The target is a bacterial DNA-binding transcriptional regulator of the MarR family.

Target sequence: MSKLVRNFVTESSTTDRSPATAAAPEQHSTAWVQSWQRSETLDALRSLLDVSHRATPALARRAGLTHTEMAVLEHVMENPTGPSELAQRLGVTSAAASGIVDRLAARGHVERQPHATDRRRTVVAVTPTGREEVLGHLLPMFMELARVDASLDEDERAVVLRFLRDAERAVQRLL

Starting minibinder sequence: MSDDSSSSESRAERLKELRKTLKKLLRRLLKQVRRQNTDPDMIEFLEKELKELEESEDDESLDESVAEFFEFMIFFLLS

In silico complex, binder last:
């Protein structure tokens, strides 16, 4: 664990990892626990993940939906899905899933359609209005992210991309 | 039952519909940001993005990028 954490910080190797913008050489001898607590980049990553976890409940609240209703809506936006599969994915009874679908349908957010290859089955799919409403609440945040991304030059983008991909790889070792 | 070509056509139709949806949402956001009139850089950014979408109808890589952008936005709903 401690070795994996140190792979995130720039001082994990005193020679190759920080030739141009290196922190002071004395930092490479610091205990990894102290380095973790003082790393601004790792603190920023943690803060981003924490804020991101709060975004979904906030979105549901803005849309006037419960957390579970929002989860159904986001799933069927990508994949029209039958009520039984929704119940399984949500860990609820078929009756509870059907009730959620009924409430979303009453709001005009979803509709039941025949399955594409088995017309005896139905799937739940998002309506154009439901898609527009949900994505409309997200779009302002993502346009700010797009502006931030567009402001990066090529060298800045390469550094950011490398950090994010290496962090993803570290987390994937736990999965 | 044999719907492989139908699935490909359905995907292409869906991608075009996603582009239309994005343009509609950007127009709505631009109108809101203009009314607030507190962020001229965002107005300029949105005008540029909307213009490129309106003028790039034949760009298949743009269609894929729009679809990926919507998927990216949806991922925040899954957390």
């Amino acid at each position: 664990m401690s070795k994996l954490v140190r792979n995130f910080v720039t001082e994990s190797s005193t020679t190759d990892r920080s030739p141009a913008t290196a922190a002071a050489p004395e930092q490479h001898s610091t205990a990894w626990v102290q380095s973790w607590q003082r790393s601004e980049t790792l603190d920023a990553l943690r803060s981003l993940l924490d804020v991101s976890h709060r975004a979904t409940p906030a979105l549901a609240r803005r849309a006037g939906l419960t957390h579970t209703e929002m989860a159904v809506l986001e799933h069927v936006m990508e994949n029209p899905t039958g009520p039984s599969e929704l119940a399984q994915r949500l860990g609820v009874t078929s009756a509870a899933a059907s009730g959620i679908v009924d409430r979303l349908a009453a709001r005009g957010h979803v509709e039941r359609q025949p399955h594409a290859t088995d017309r005896r089955r139905t799937v739940v799919a998002v309506t154009p209005t439901g898609r527009e409403e949900v994505l409309g609440h997200l779009l302002p945040m993502f346009m700010e992210l797009a502006r931030v991304d567009a402001s990066l030059d090529e060298d800045e983008r390469a550094v950011v991309l490398r950090f994010l991909r290496d962090a993803e790889r570290a987390v994937q070792r736990l999965l | 039952m044999s719907d492989d070509s139908s699935s490909s056509e359905s995907r292409a139709e869906r991608l075009k519909e996603l582009r239309k949806t994005l343009k509609k949402l950007l127009r709505r956001l631009l109108k809101q940001v203009r009314r607030q009139n507190t962020d001229p850089d965002m107005i300029e950014f949105l005008e540029k993005e909307l213009k490129e979408l309106e003028e790039s109808e034949d760009d298949e890589s743009l269609d894929e990028s729009v679809a990926e952008f919507f998927e990216f936005m949806i991922f925040f709903l899954l957390s």

Every structure and effect described here is a computed prediction, and no binding measurements are involved.

What does L29Y/F72M do to the starting binder? It is predicted to be beneficial, and both mutations are kept. On binder helix 1, Y29 retains the leucine's contacts with target P140 and M143 but lets go of L139. On helix 3, M72 meets target F142 as the phenylalanine did. Binder F76 and L77 also reach target L138 and V134, respectively, so the gain may come from a better seating of helix 3.

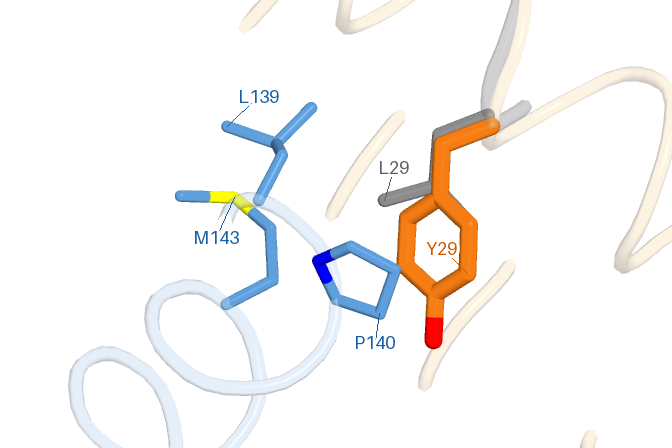
L29Y near target L139, P140 and M143, with the old side chain in gray, the new one in orange and target residues in blue. Here and below, any dashes link polar atoms that lie close in one sampled model; a bond that most other predictions lack is treated as absent in the text.

How does R14Y/I74L/L77V/L78F fare on top of that? This trial is predicted to be beneficial and becomes the best design so far. The binder shifts on the target. Its smaller V77 trades several of the leucine's partners for target A55 and T56, with a backbone hydrogen bond to T56. Binder F78 spreads across target T56, L59, M70 and E74, where leucine reached only E74. Binder L74 adds target L135, while Y14 just grazes R131. The end of helix 3 seems to fit better, though no mutation can be credited alone.

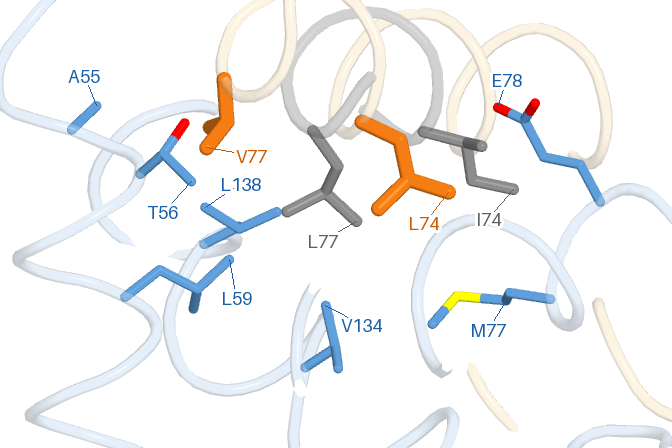
L77V and I74L with target A55, T56, L59, M77 and L138.

What follows from M42D/F78M? The pair is predicted to be deleterious and is dropped. On binder helix 2, D42 forms a salt bridge with target R147, but gives up the methionine's contacts with M143 and E144, and binder D39 loses its own bridge to R147. Binder M78 no longer reaches target L59 or M70. An exchanged salt bridge probably cannot pay for so much lost nonpolar contact.

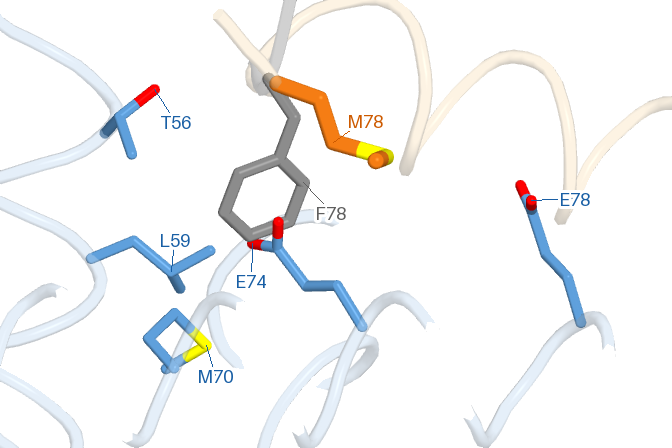
F78M with target T56, L59, M70, E74 and E78.

And L25I/R28K/Y29Q/F45V? The predicted effect is deleterious, so the best design so far stands. Binder I25 widens its contacts to include target E132 and L139, while K28 finds no lasting partner. Binder Q29 loses target M143, and V45 withdraws from A146 and R147. Removing the aromatic rings at 29 and 45 plausibly leaves this part of the target poorly covered.

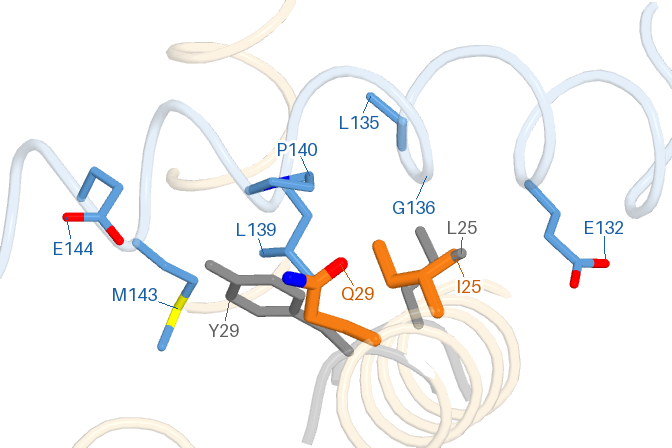
L25I and Y29Q with target E132, L135, G136, L139, P140 and M143.

What happens when helix 3 carries E71F/V77S? These mutations are predicted to be deleterious and are set aside. Binder F71 rests against target E78, where the glutamate had no regular partner. Binder S77 keeps the backbone hydrogen bond to target T56 and the contact with L138, but loses the valine's snug fit against A55 and T56. A small polar side chain may fill this largely nonpolar spot less well.

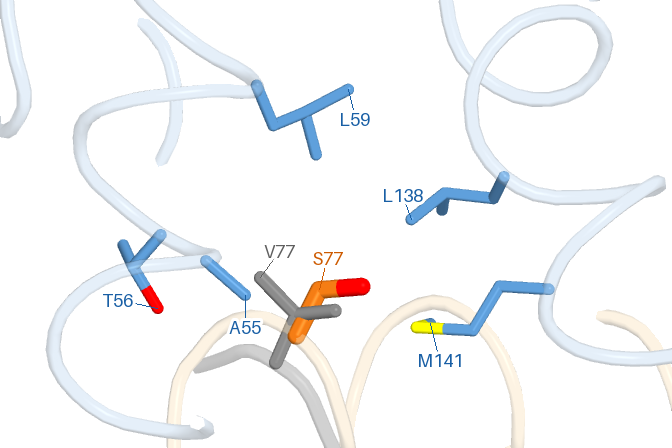
V77S with target A55, T56, L59 and L138.

How does the binder respond to T21E/E71K? The prediction is deleterious, and neither mutation stays. Binder E21 only brushes target R131, E132 and L135, and position 71 has no lasting contact with either charge. Binder L25 slips off target G136, while V77 swaps A55 for L59. These small rearrangements do not clearly explain the result.

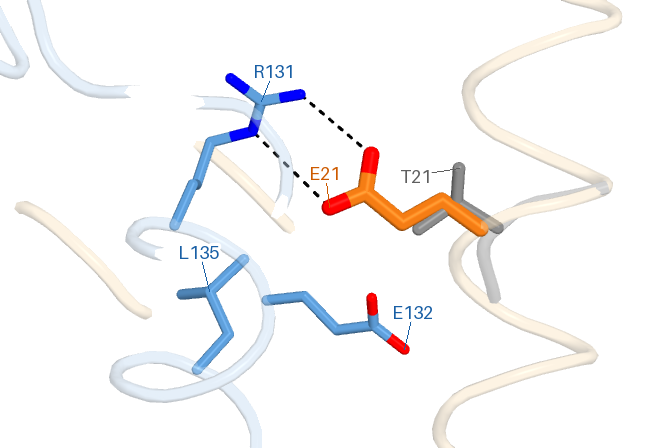
T21E near target R131, E132 and L135, with the old binder laid onto the new pose.

What about L18Q/Q32E on helix 1? This pair is predicted to be beneficial and gives the new best design so far. Binder L18 leaned against target R131, whereas Q18 makes a hydrogen bond to it, a natural pairing of amide and arginine. Binder position 32 stays clear of the target. Elsewhere, binder E71 gains a salt bridge with target R131, and F78 reaches M77. Better polar partners for R131 may contribute, but the mutations are not tested apart.

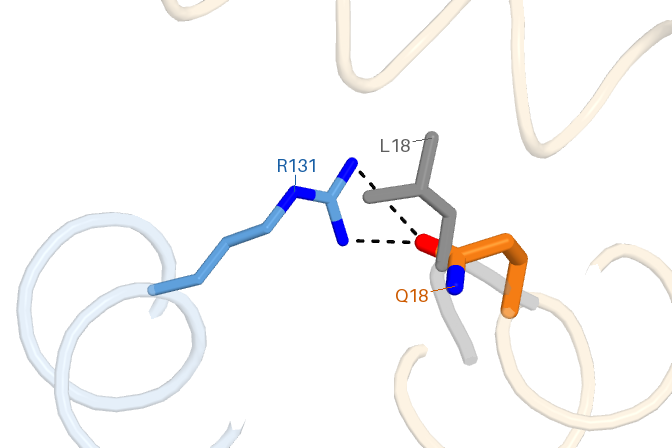
L18Q beside target R131.

Where does L25I/F70N lead? It is predicted to be neutral and is not adopted. Binder I25 keeps target L135 and G136 and adds L139. Binder N70 still touches target L135 but loses the phenylalanine's contact with R131, and Q18 loses its hydrogen bond there. Either the gains offset the losses, or these R131 contacts matter only modestly.

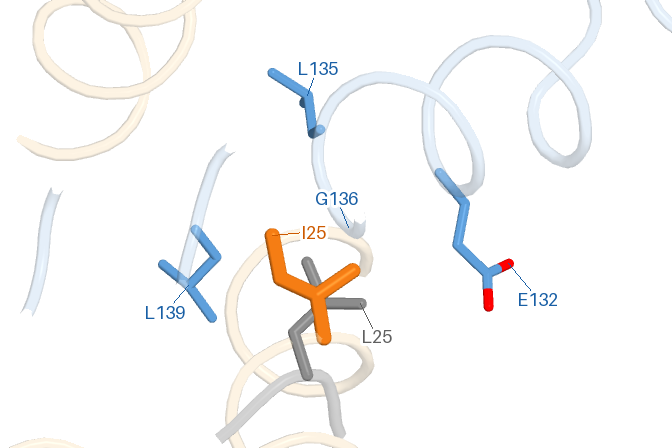
L25I with target E132, L135, G136 and L139.

What is the effect of F45I/M73E? It is predicted to be deleterious, and the pair is discarded. Binder M73 lay among target L135, L138, L139 and F142, of which E73 touches only F142. Binder I45 retains target R147 but loses A146. A carboxylate is costly to bury in such greasy surroundings, making position 73 the likelier cause.

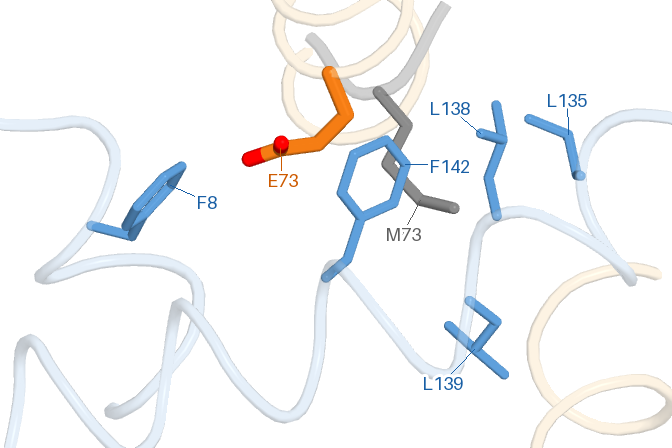
M73E with target L135, L138, L139 and F142.

How does L25E/F69R/F70M/F78L compare with the best design so far? It is predicted to be strongly deleterious and goes no further. Binder E25 brings a negative charge close to target E132, and R69 abandons the phenylalanine's contacts with F142 and M143. Binder M70 loses target R131, and L78 loses M77. Charges at formerly nonpolar contact positions probably do much of the harm.

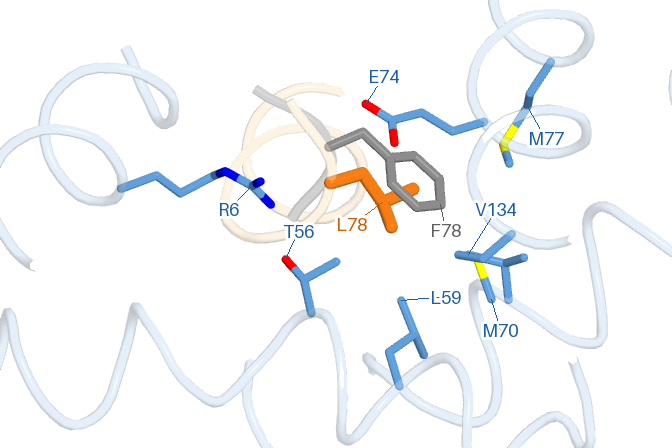
F78L with target T56, L59, M70, E74 and M77.

What comes of Y14R/K24S/L25Q/E71K? This set is predicted to be strongly deleterious and is rejected. Binder S24 cannot make the lysine's salt bridge with target E132, and K71 forfeits the glutamate's bridge with R131. Binder Q25 loses target L135, R14 has no stable contact, and the Q18 hydrogen bond disappears. Charge pairing and nonpolar contact erode together, so their shares cannot be separated.

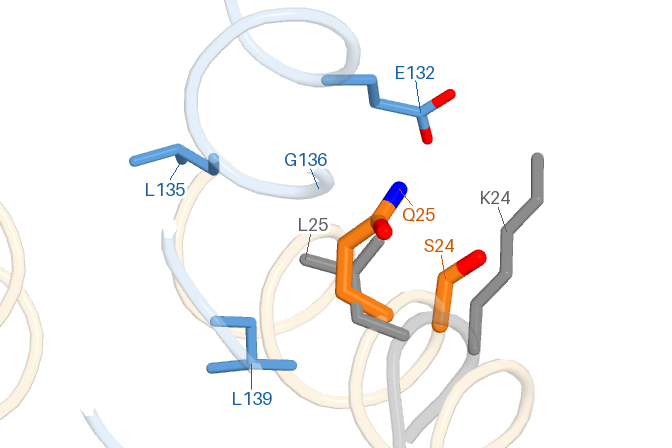
L25Q and K24S with target E132, L135, G136 and L139.

What does E17Q/S79N change? The predicted effect is neutral, and the design stays as it was. Binder position 17 holds no lasting target contact as either residue, and N79, at the binder's tip, only skims target E74. Mild polar substitutions at the margins appear to matter little.

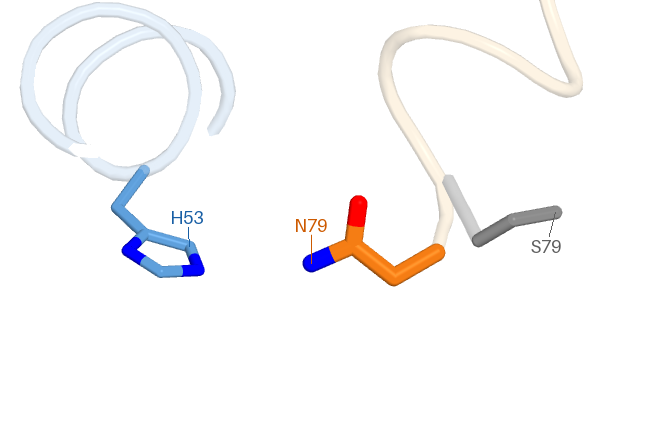
S79N with target H53.

What about L22W/L46Y? The result is predicted to be strongly deleterious, and both are left behind. Binder W22 engages target L139 and M143, where leucine only grazed L139, and Y46 keeps the contact with M143. However, binder L26 and M42 both lose target M143, and L25 loses G136. The large rings may crowd out their neighbours or disturb the binder's own core.

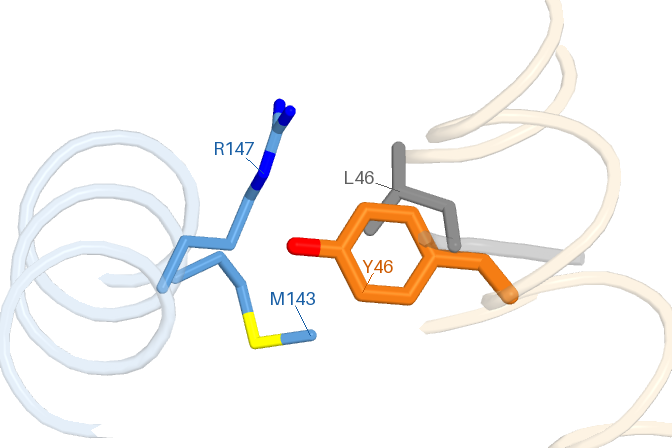
L46Y with target M143 and R147.

How does L25I/E49H turn out? It is predicted to be neutral and is not carried forward. Binder I25 again adds target L139, and H49 touches M143, where the glutamate had no steady partner. Meanwhile binder F69 loses target M143, F78 loses M77, and E71 loses its salt bridge. Isoleucine at 25 looks tolerable, with no evident advantage.

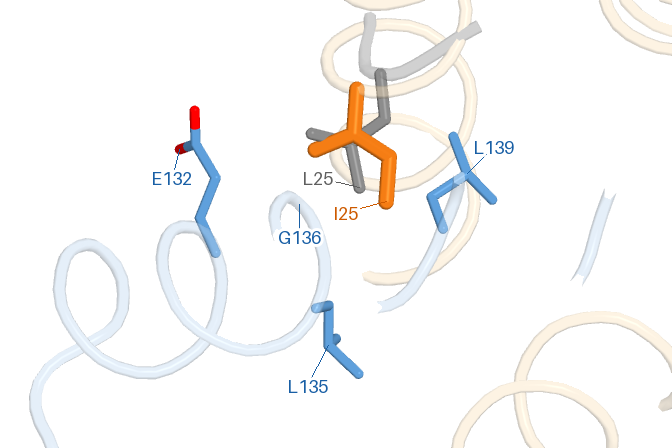
L25I near target E132, L135, G136 and L139.

And Y14W/Y29H/E44D/F76L? The prediction is neutral, leaving the best design so far in place. Binder W14 grazes target R131 as tyrosine did, and position 44 remains out of contact. Binder H29 preserves the contacts with target P140 and M143, suggesting that another flat ring can serve there. Binder L76 keeps target F142 and loses M141, with no apparent net cost.

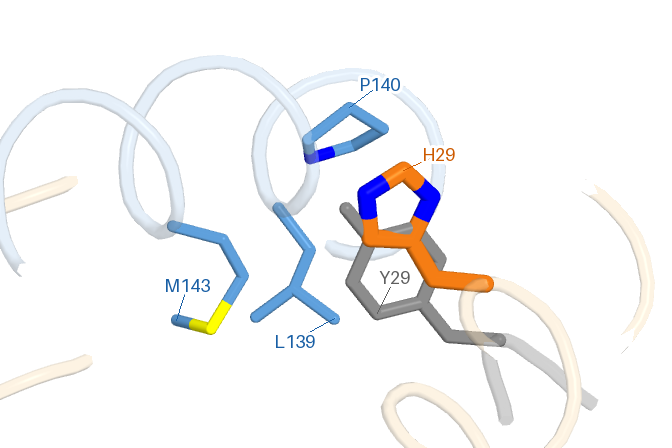
Y29H with target L139, P140 and M143.

What does K24R/L25Y do? It is predicted to be strongly deleterious and is not kept. Binder R24 maintains the salt bridge with target E132, though without the lysine's close side-chain fit. Binder Y25 hydrogen-bonds to the backbone of target E132 but leaves L135 and G136. The surface over a glycine lets a side chain approach closely, and tyrosine is probably too large to sit where leucine did.

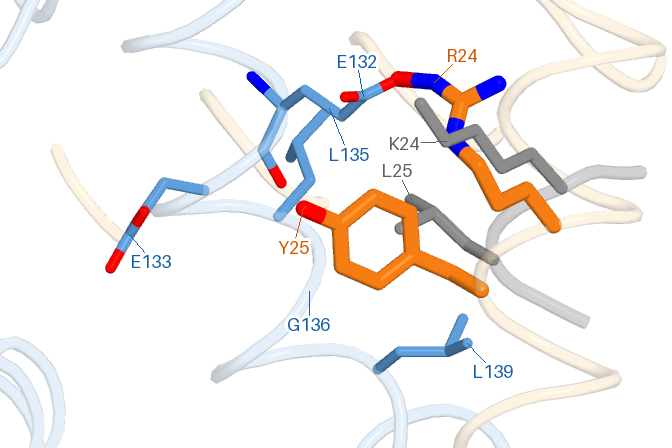
L25Y and K24R with target E132, L135, G136 and L139.

What happens with L22P/L25A/F45L/L74Y? This trial is predicted to be strongly deleterious and is dropped. The binder can no longer be placed reliably on the target, so there are no new contacts to interpret. Proline may break helix 1, alanine shortens the side chain that met target L135 and G136, and the changes at 45 and 74 alter residues that touched target A146 and M77, respectively. Any of these could contribute.

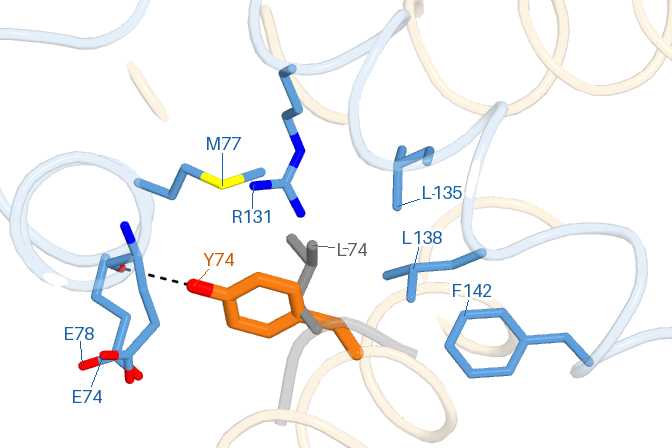
L74Y with target E74, M77, E78, L135 and L138.

The best design overall carries L29Y/F72M, R14Y/I74L/L77V/L78F and L18Q/Q32E. It is predicted to be far better than the start, and its interface is modelled with confidence.

Final minibinder sequence: MSDDSSSSESRAEYLKEQRKTLKKLLRRYLKEVRRQNTDPDMIEFLEKELKELEESEDDESLDESVAEFFEMMLFFVFS

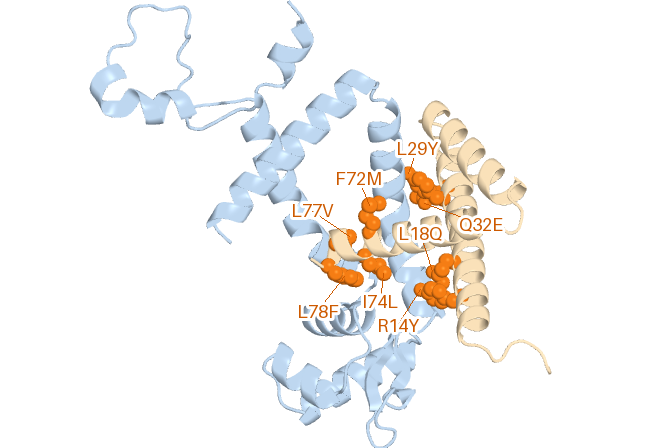
The final complex, with the target in pale blue, the binder in pale orange and side chains that differ from the start as orange spheres.

What does this target want from a binder? The predictions favor close nonpolar coverage of the target helical surface bearing L135, G136, L138, L139, P140, F142 and M143. On binder helix 1, that means leucine or isoleucine at 25, leucine at 26 and a ring such as tyrosine or histidine at 29. Helix 2 contributes M42, F45 and L46 around target M143 to R147. Helix 3 supplies F69, M73 and L74, then a compact V77 against target T56 and L138, and an aromatic F78 across target L59, M70, E74 and M77.

At the rim, the favored design pairs binder K24 with target E132, D39 with R147, and Q18 and E71 with R131, although the Q18 and E71 links each vanish in a neutral trial. Since mutations always come in groups, the cautions are inferences. The predictions argue against charges at binder 42, 69 and 73, polar or bulky residues at 25, serine at 77, smaller side chains at 45 and 78, large rings at 22 and 46 together, and proline within helix 1.